Interviewer: What surface of the target does the binder cover?

Designer: It covers a set of strands and neighbouring loops that mix aromatic and charged side chains. The target is an archaeal RNA 2',3'-cyclic phosphodiesterase, and the binder is a nanobody. Every structure and outcome here is a computed prediction, and none is an experimental measurement.

Interviewer: I have both sequences, numbered consecutively rather than by an antibody scheme.

The target: MRAFIALPLPGHITSELSRVQNGFYLRNVKLSYVKDFHLTLKFLGDIDDRKRQEIDGALRNVIFSPFRLTLSDVSGFPTKRKPRVIWAGLKESTDVIALQQRIDAGLASLGFTKENDYTPHITLARVKYIENTKKFEEMLDHLTLQPEKMDMGSFCLFKSDLTPEGPSYTELHRYLAHS

The starting nanobody: QVQLVESGGGLVQAGGSLRLSCAVSGRIPGMSAIGWFRQAPGKEREFVATIQWGGSNTLYADSVKGRFTISRDTAKNMVFLQMNSLKIEDTALYYCAVELDGGWDAAEREDYLDYWGQGTQVTVSS

In silico complex, binder last:
């Protein structure tokens, strides 16, 4: 099975992200919109049931306290002007980066390497075609994410399946913060 | 500007080996996976192998498992495909391709790849 570890997002956050997606209007632009928003912590690749159970055991030992995240600005990879991926950023990412590092450490003995250059973000859309990249960048510069706050008290192990409409995710397990 | 440049293709006898290289221009923010696809004459482009850029996870097409090995050198910004025990059926134009911000596991589908090289020809003779 294909699996990854992510933060699930509360409904008021997914509502704001959907509102921002609806603001992507420009002539001769084609985007593939994300429907199942999440904040990825680690990709695991293809794993069998034995490996999944080993991962579950290691993730249960990951200790973290609840933390808060705040939405920041809309941006893109590799650049905002010529993006292939459009995403929502996060303010003050210290706690989510620390959680990601603990997950890397917990999985190291199972043959998973640590993430290099981890950038916390929430993918909004993938670019199929943009005719006028300068005007598209200007549109993105005028979009405003409301600085909605979210309280993070868990992370999840997800199964990923590719469908004609894009990836489909199934929660396999949820791991709670320790207060 | 993102550029991918493949090299190392050529003519080889069946049972032989080749090593393909892909040079990635500079740092690509958000790069999640890089892999190899191939297109034989008269066929659709097909997945060969992919590697997680920030990790060690790999995925192979069933037709190449045990014969091909994908690897990377992040310091040199390069990806390699070691092809052993080559068969006539491996004759194709081999492409390097990059996925940004994906589940790297989607990188086996060409419609999820963001950047492509121009390809390098591999020809396997009997």
């Amino acid at each position: 099975m294909r699996a990854f570890i992510a933060l699930p997002l509360p409904g008021h956050i997914t509502s704001e992200l959907s509102r921002v997606q609806n603001g992507f209007y420009l002539r001769n632009v084609k985007l593939s919109y994300v429907k199942d928003f999440h904040l990825t912590l680690k990709f695991l690749g293809d794993i069998d049931d034995r490996k999944r159970q080993e991962i579950d055991g290691a993730l249960r030992n990951v200790i973290f306290s609840p933390f808060r995240l705040t939405l920041s600005d809309v941006s893109g990879f590799p650049t905002k002007r010529k993006p292939r991926v459009i995403w929502a950023g996060l303010k003050e990412s210290t706690d989510v980066i620390a959680l990601q590092q603990r997950i890397d450490a917990g999985l190291a003995s199972l043959g998973f390497t640590k993430e290099n250059d981890y950038t916390p973000h929430i993918t909004l859309a993938r670019v199929k075609y943009i005719e006028n990249t300068k005007k598209f960048e200007e549109m993105l510069d005028h979009l405003t994410l409301q600085p909605e706050k979210m309280d993070m008290g868990s992370f999840c192990l997800f199964k990923s399946d590719l469908t004609p409409e894009g990836p489909s995710y199934t929660e396999l397990h949820r791991y709670l913060a320790h207060s | 500007q993102v550029q991918l440049v493949e090299s190392g293709g050529g003519l080889v006898q069946a049972g032989g080996s080749l090593r393909l290289s892909c040079a990635v221009s500079g740092r690509i923010p958000g790069m999640s996976a890089i892999g190899w696809f191939r297109q034989a004459p008269g066929k659709e482009r097909e997945f060969v192998a992919t590697i997680q850029w920030g990790g060690s996870n790999t995925l192979y097409a069933d037709s190449v498992k045990g014969r091909f090995t994908i690897s990377r050198d992040t310091a040199k910004n390069m990806v390699f495909l070691q092809m052993n025990s080559l068969k006539i059926e491996d004759t194709a134009l081999y492409y390097c391709a990059v996925e940004l911000d994906g589940g790297w596991d989607a990188a086996e589908r060409e419609d999820y790849l963001d950047y492509w090289g121009q390809g390098t020809q591999v020809t396997v003779s009997s």

The first step changes the binder's M to N at position 31, in CDR1, and D to Q at position 105, in CDR3. What happens?

Designer: Computed binding goes up, making this the running best. The binder's M31 has no stable partner, whereas N31 rests on target F43. D105 only grazes the target, but Q105 lies against target F43, P167 and Y169, hydrogen-bonding to Y169 and, through its backbone, to target R2. A longer, neutral side chain may suit that aromatic patch, though neither replacement can be credited alone.

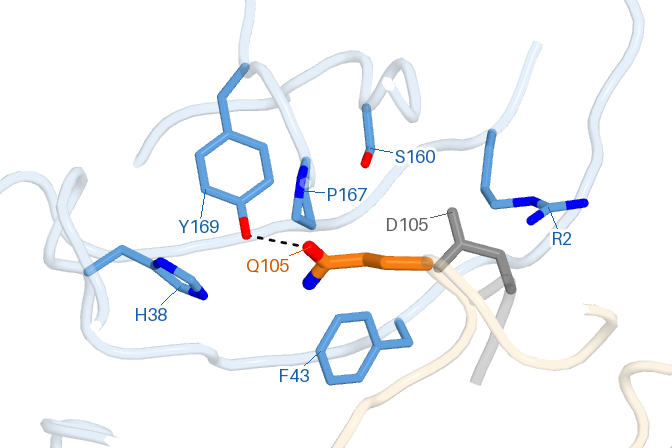
D to Q at position 105 near target R2, F43, P167 and Y169, with the old side chain gray, the new orange and target residues blue. Throughout, dashed lines are the polar contacts of just the one model drawn; the text goes by what most predictions agree on, which may be fewer bonds.

Interviewer: From there, what about P to L at position 29, N to R at 31, Q to D at 105 and R to Y at 109?

Designer: A large predicted loss, with no reliable placement of the binder. The replacements undo Q105 and alter the residues touching target F77, F43 and L162, so no single cause stands out. As after any loss, the running best stays unchanged.

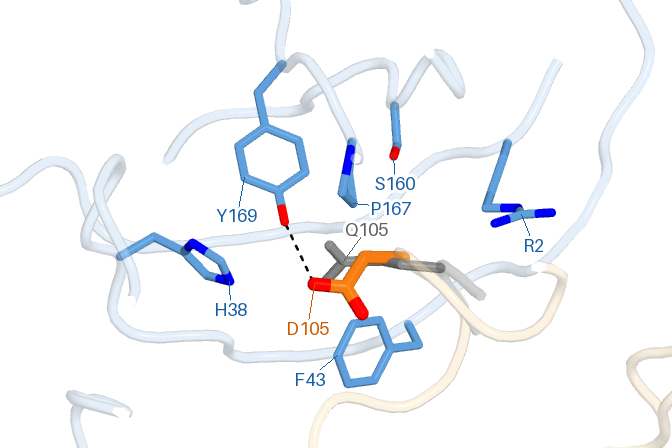
Q to D at position 105, with target F43, P167 and Y169.

Interviewer: And L to Y at position 59, G to A at 103, A to V at 107 and D to E at 111?

Designer: They are predicted to be harmless, with about the same result, and are not kept. In CDR2, Y59 lies against target R2 and D46, which leucine only brushes. The other three stay at the margin of the interface, which may explain the tolerance.

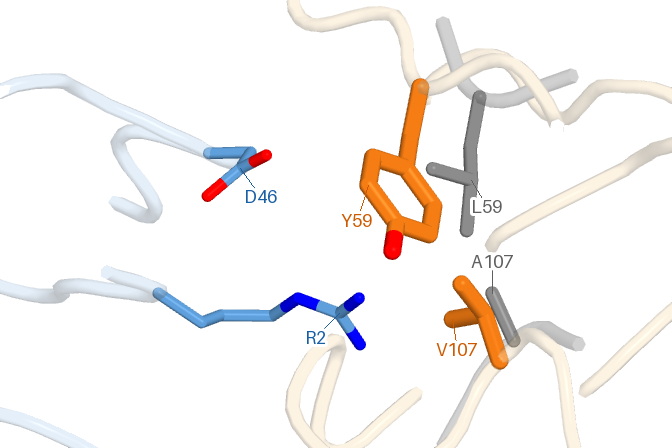
L to Y at position 59 and A to V at 107, with target R2 and D46.

Interviewer: What of S to R at position 56, D to E at 101, G to A at 102 and Y to F at 112?

Designer: Computed binding goes down sharply, and the pose is uncertain. In the running best, the binder's D101 hydrogen-bonds to target H121, and S56 has a backbone hydrogen bond with target T113. Glutamate keeps the charge but may be too long, though its effect is not isolated.

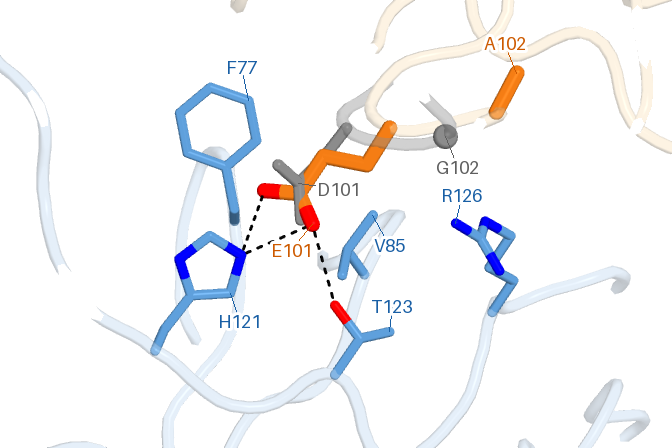
D to E at position 101 and G to A at 102, with target F77, H121 and R126.

Interviewer: How do A to D at position 106 and Y to S at 112 fare?

Designer: The variant is far inferior by the score and has no dependable pose. The binder's A106 rests on target L162, and Y112 skims the same area. A charge beside that leucine may be costly, as may losing the tyrosine ring.

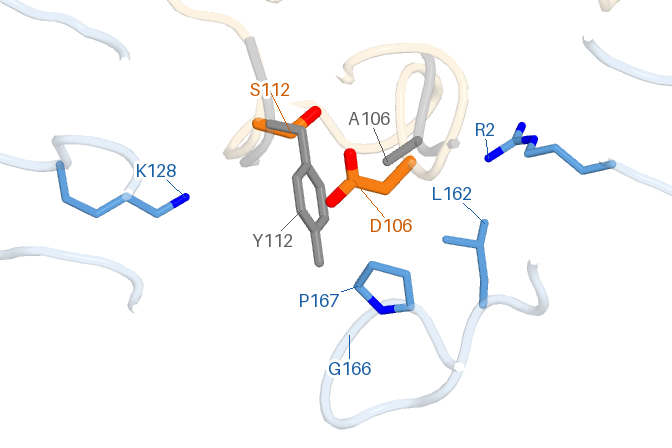
A to D at position 106 and Y to S at 112, with target L162, G166 and P167.

Interviewer: And N to R at position 31 with W to Y at 104?

Designer: The pair is predicted to be very harmful, leaving the placement unresolved. The binder's W104 sits against target R2 and G45, and a smaller ring may cover them poorly. Arginine may also fit badly beside target F43.

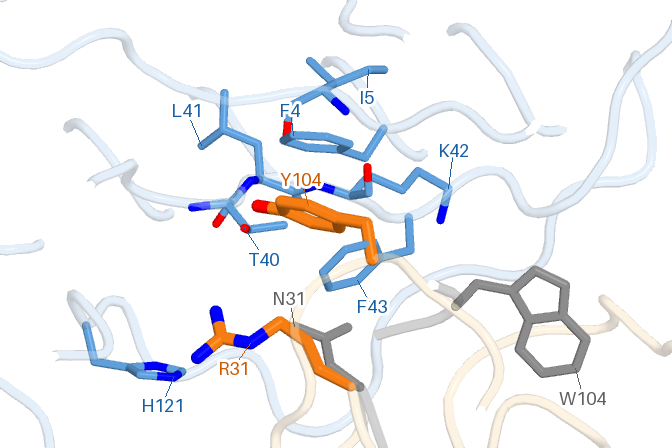
W to Y at position 104 and N to R at 31, overlaid on the earlier pose, with target F4, T40 and F43.

Interviewer: Suppose the step is Q to F at position 52, S to D at 56, L to V at 100 and G to N at 103?

Designer: Computed binding goes far down, and no convincing pose emerges. The binder's L100 nestles against target F77, P78 and R84, which the shorter valine may fail to reach. The CDR2 replacements could equally disturb the fit near target T113 and E115.

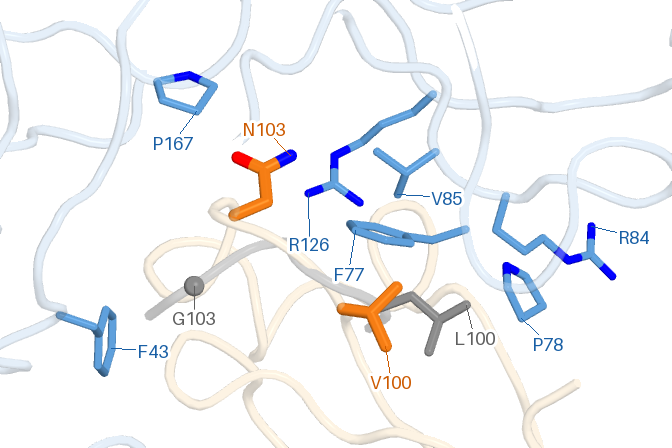
L to V at position 100 and G to N at 103, with target F43, F77, P78 and R84.

Interviewer: What if N to R at position 31 comes with G to N at 55?

Designer: A large predicted loss, without a trustworthy pose. Every variant with R31 fares badly, which casts suspicion on a long cation near target F43. But it never appears alone, and the binder's G55, just grazing target T113, may help CDR2 turn.

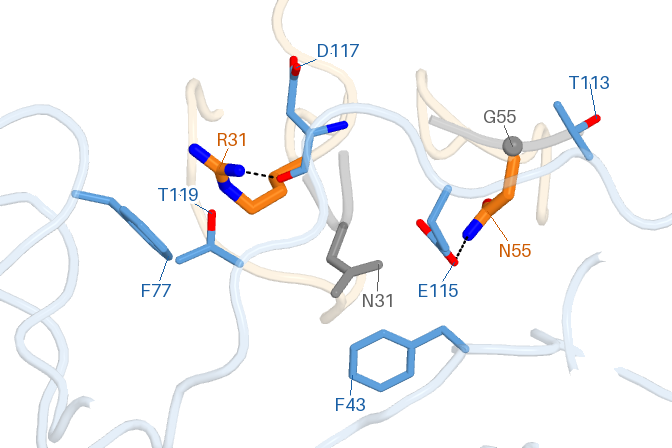
N to R at position 31 and G to N at 55, with target F43, T113 and E115.

Interviewer: How about G to R at position 30, G to K at 102, L to Y at 113 and Y to R at 115?

Designer: Together they are predicted to be severely harmful, and the binder cannot be placed with confidence. It gives up the ring of Y115, which leans on target P78 and R84. New positive charges also arrive near target R84 and R126, so repulsion is a plausible cause.

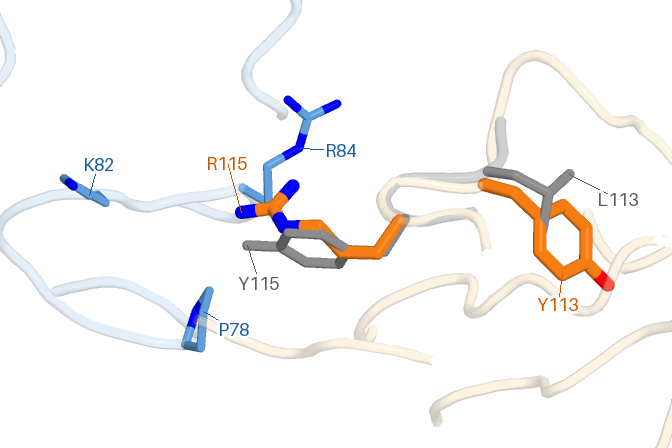
Y to R at position 115 and L to Y at 113, overlaid on the earlier pose, with target P78, K82 and R84.

Interviewer: What follows from D to F at position 101 and E to Y at 108?

Designer: Computed binding goes down steeply, with the pose in doubt. The binder's D101 hydrogen-bonds to target H121, and its E108 forms a salt bridge with target R2. Bulky, uncharged rings are probably poor substitutes, though either replacement could account for the result.

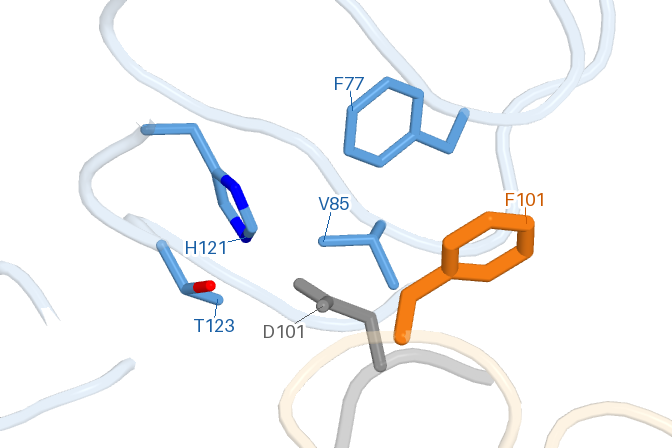
D to F at position 101, with target F77, V85, H121 and T123.

Interviewer: And P to W at position 29, G to Y at 102, Y to L at 112 and Y to M at 115?

Designer: This variant is greatly inferior by the score. The binder's W29 spreads from target F77 onto W87 and H121, and its Y102 meets target F43. However, M115 loses the tyrosine's hold on target P78 and R84, and the binder's L100 loses its backbone hydrogen bond to target R126. The added bulk may displace more useful contacts than it creates.

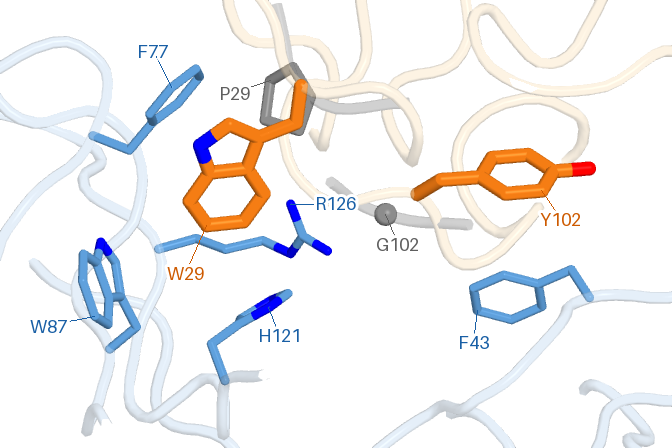
P to W at position 29 and G to Y at 102, with target F43, F77, W87 and H121.

Interviewer: What about A to P at position 106 with Y to F at 115?

Designer: They bring a large predicted loss. The binder's F115 keeps the tyrosine's contacts with target P78 and R84, so these offer no explanation. Position 106 shifts from target L162 to R2, while the neighbouring Q105 loses its backbone hydrogen bond to target R2 and its contact with F43. Proline may distort the loop, although the missing hydroxyl could also matter.

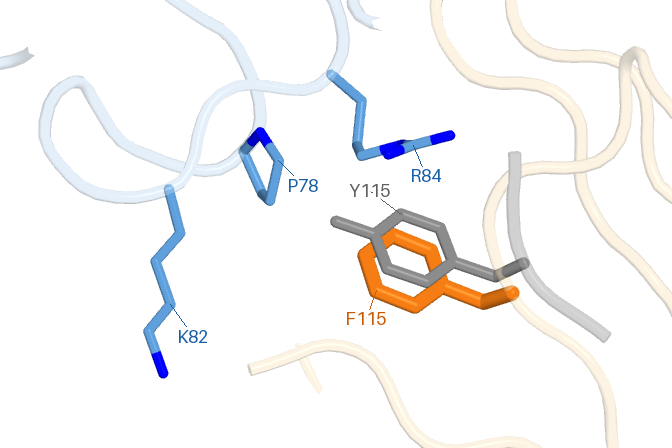
Y to F at position 115, with target P78, K82 and R84.

Interviewer: How do P to L at position 29, Q to T at 52, G to D at 55 and Y to F at 112 turn out?

Designer: Computed binding goes down heavily. The binder's D55 gains a salt bridge with target K42 but also sits near target E115, which may repel it. Its L29 adds a contact with target W87 and its F112 settles on target P167, while T52 has no lasting partner and L100 again loses its bond to target R126. New contacts do not guarantee a better fit overall.

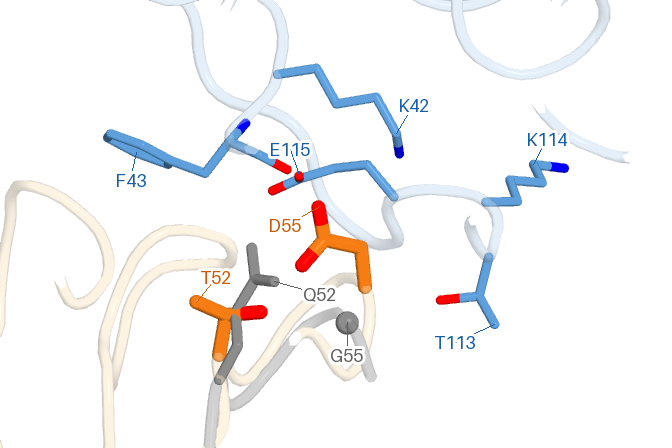
G to D at position 55 and Q to T at 52, with target K42, T113 and E115.

Interviewer: And G to N at position 30, N to H at 31, G to K at 102 and D to F at 114?

Designer: The set is predicted to be very harmful and yields no reliable pose. Phenylalanine cannot make the salt bridges that the binder's D114 forms with target R84 and R126, and lysine adds positive charge near the latter. Both may spoil the match to this basic patch, though the CDR1 replacements could contribute.

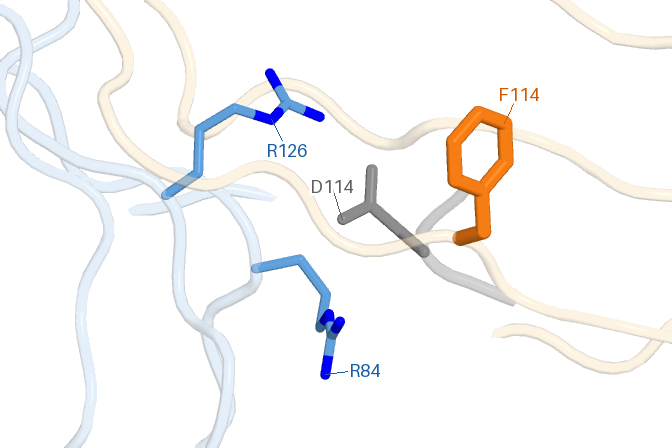
D to F at position 114, overlaid on the earlier pose, with target R84 and R126.

Interviewer: What of R to N at position 27, G to F at 55, S to F at 56 and W to K at 104?

Designer: By the score it is far inferior, and its placement is unclear. Lysine puts a positive charge where the binder's W104 lies against target R2, and the phenylalanines may crowd target T113. Both variants lacking that tryptophan do poorly, which suggests it matters without proving it.

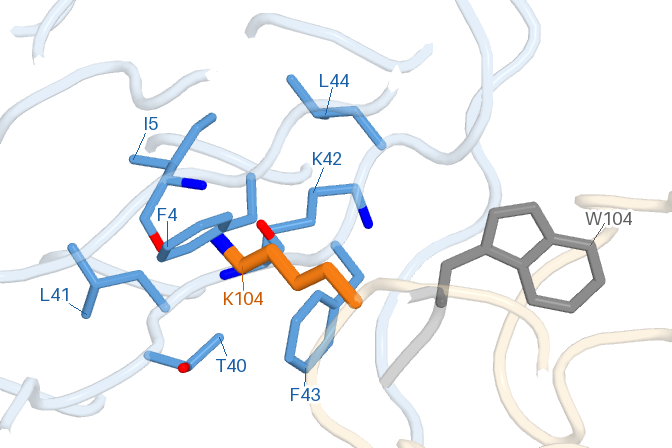
W to K at position 104, overlaid on the earlier pose, with target F4, T40, K42 and F43.

Interviewer: What happens with N to T at position 57, E to D at 99, G to Q at 103 and D to S at 114?

Designer: A large predicted gain, and this becomes the running best. Where the binder's N57 rests on target G45, T57 lies against target F43 and hydrogen-bonds to its backbone. In CDR3, D99 forms a salt bridge with target R126, which glutamate hardly reaches, and Q103 presses against the same arginine. The binder's S114 gives up the aspartate's salt bridges but stays on target R84 with a backbone hydrogen bond. CDR3 appears to regroup around target R126, perhaps making the charge at 114 dispensable, but the credit belongs to the set.

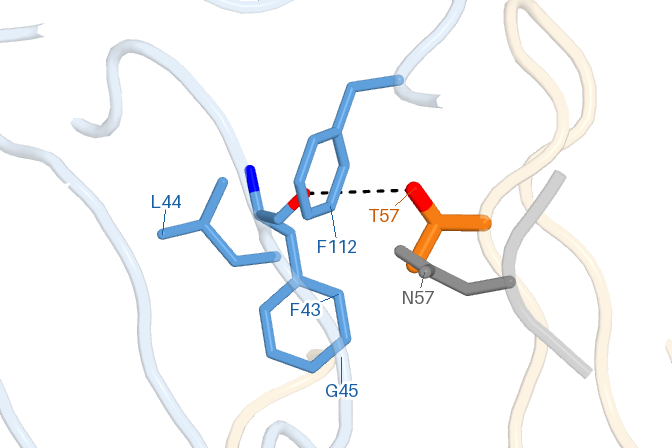
N to T at position 57, with target F43, L44 and G45.

Interviewer: From there, what about T to S at position 57, D to T at 99, D to M at 101 and Y to V at 112?

Designer: Computed binding goes down sharply, with no dependable pose. In the running best, the binder's D99 and D101 form salt bridges with target R126, which its Y112 also contacts, and D101 hydrogen-bonds to target H121 and T123. Removing both acids probably dismantles that network, while serine lacks the methyl group that may help threonine sit on target F43.

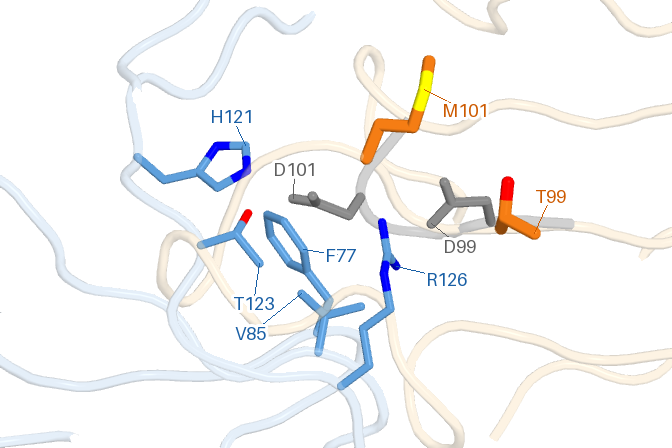
D to M at position 101 and D to T at 99, overlaid on the earlier pose, with target H121, T123 and R126.

Interviewer: Which design is best overall?

Designer: The one carrying N31 and Q105 from the first step, together with T57, D99, Q103 and S114. It is far superior to the start by the score, and its interface is predicted with confidence.

Its sequence: QVQLVESGGGLVQAGGSLRLSCAVSGRIPGNSAIGWFRQAPGKEREFVATIQWGGSTTLYADSVKGRFTISRDTAKNMVFLQMNSLKIEDTALYYCAVDLDGQWQAAEREDYLSYWGQGTQVTVSS

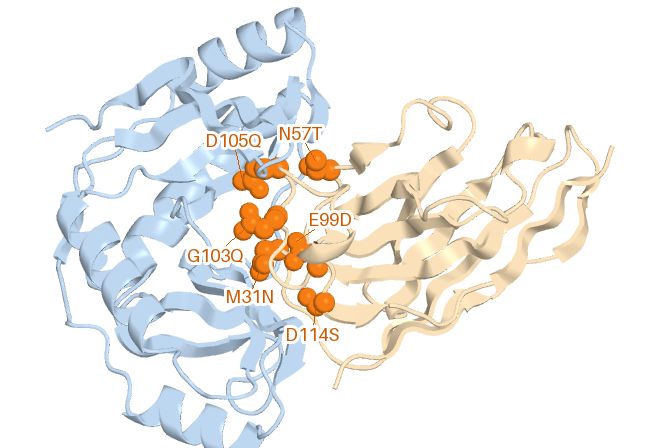
The whole final complex, with the target pale blue, the binder pale orange and the side chains that differ from the start as orange spheres.

Interviewer: So what does this target want from a binder?

Designer: The predictions favor short acids at binder positions 99 and 101, facing target R126, with the latter also bonding to target H121 and T123. They favor keeping the binder's P29, L100 and Y115 as nonpolar or aromatic cover for target F77 and P78, its W104 on target F43, its small A106 by target P167 and its acidic E108 opposite target R2. Neutral polar side chains suit the surroundings: serine at 56 and 114, threonine at 57, and glutamine at 103 and 105.

They disfavor new positive charges near the target's arginines, arginine at 31, larger residues in place of the binder's G55 and G102, and any of the tried substitutes for D101. Since every step combines replacements, each of these preferences remains an inference.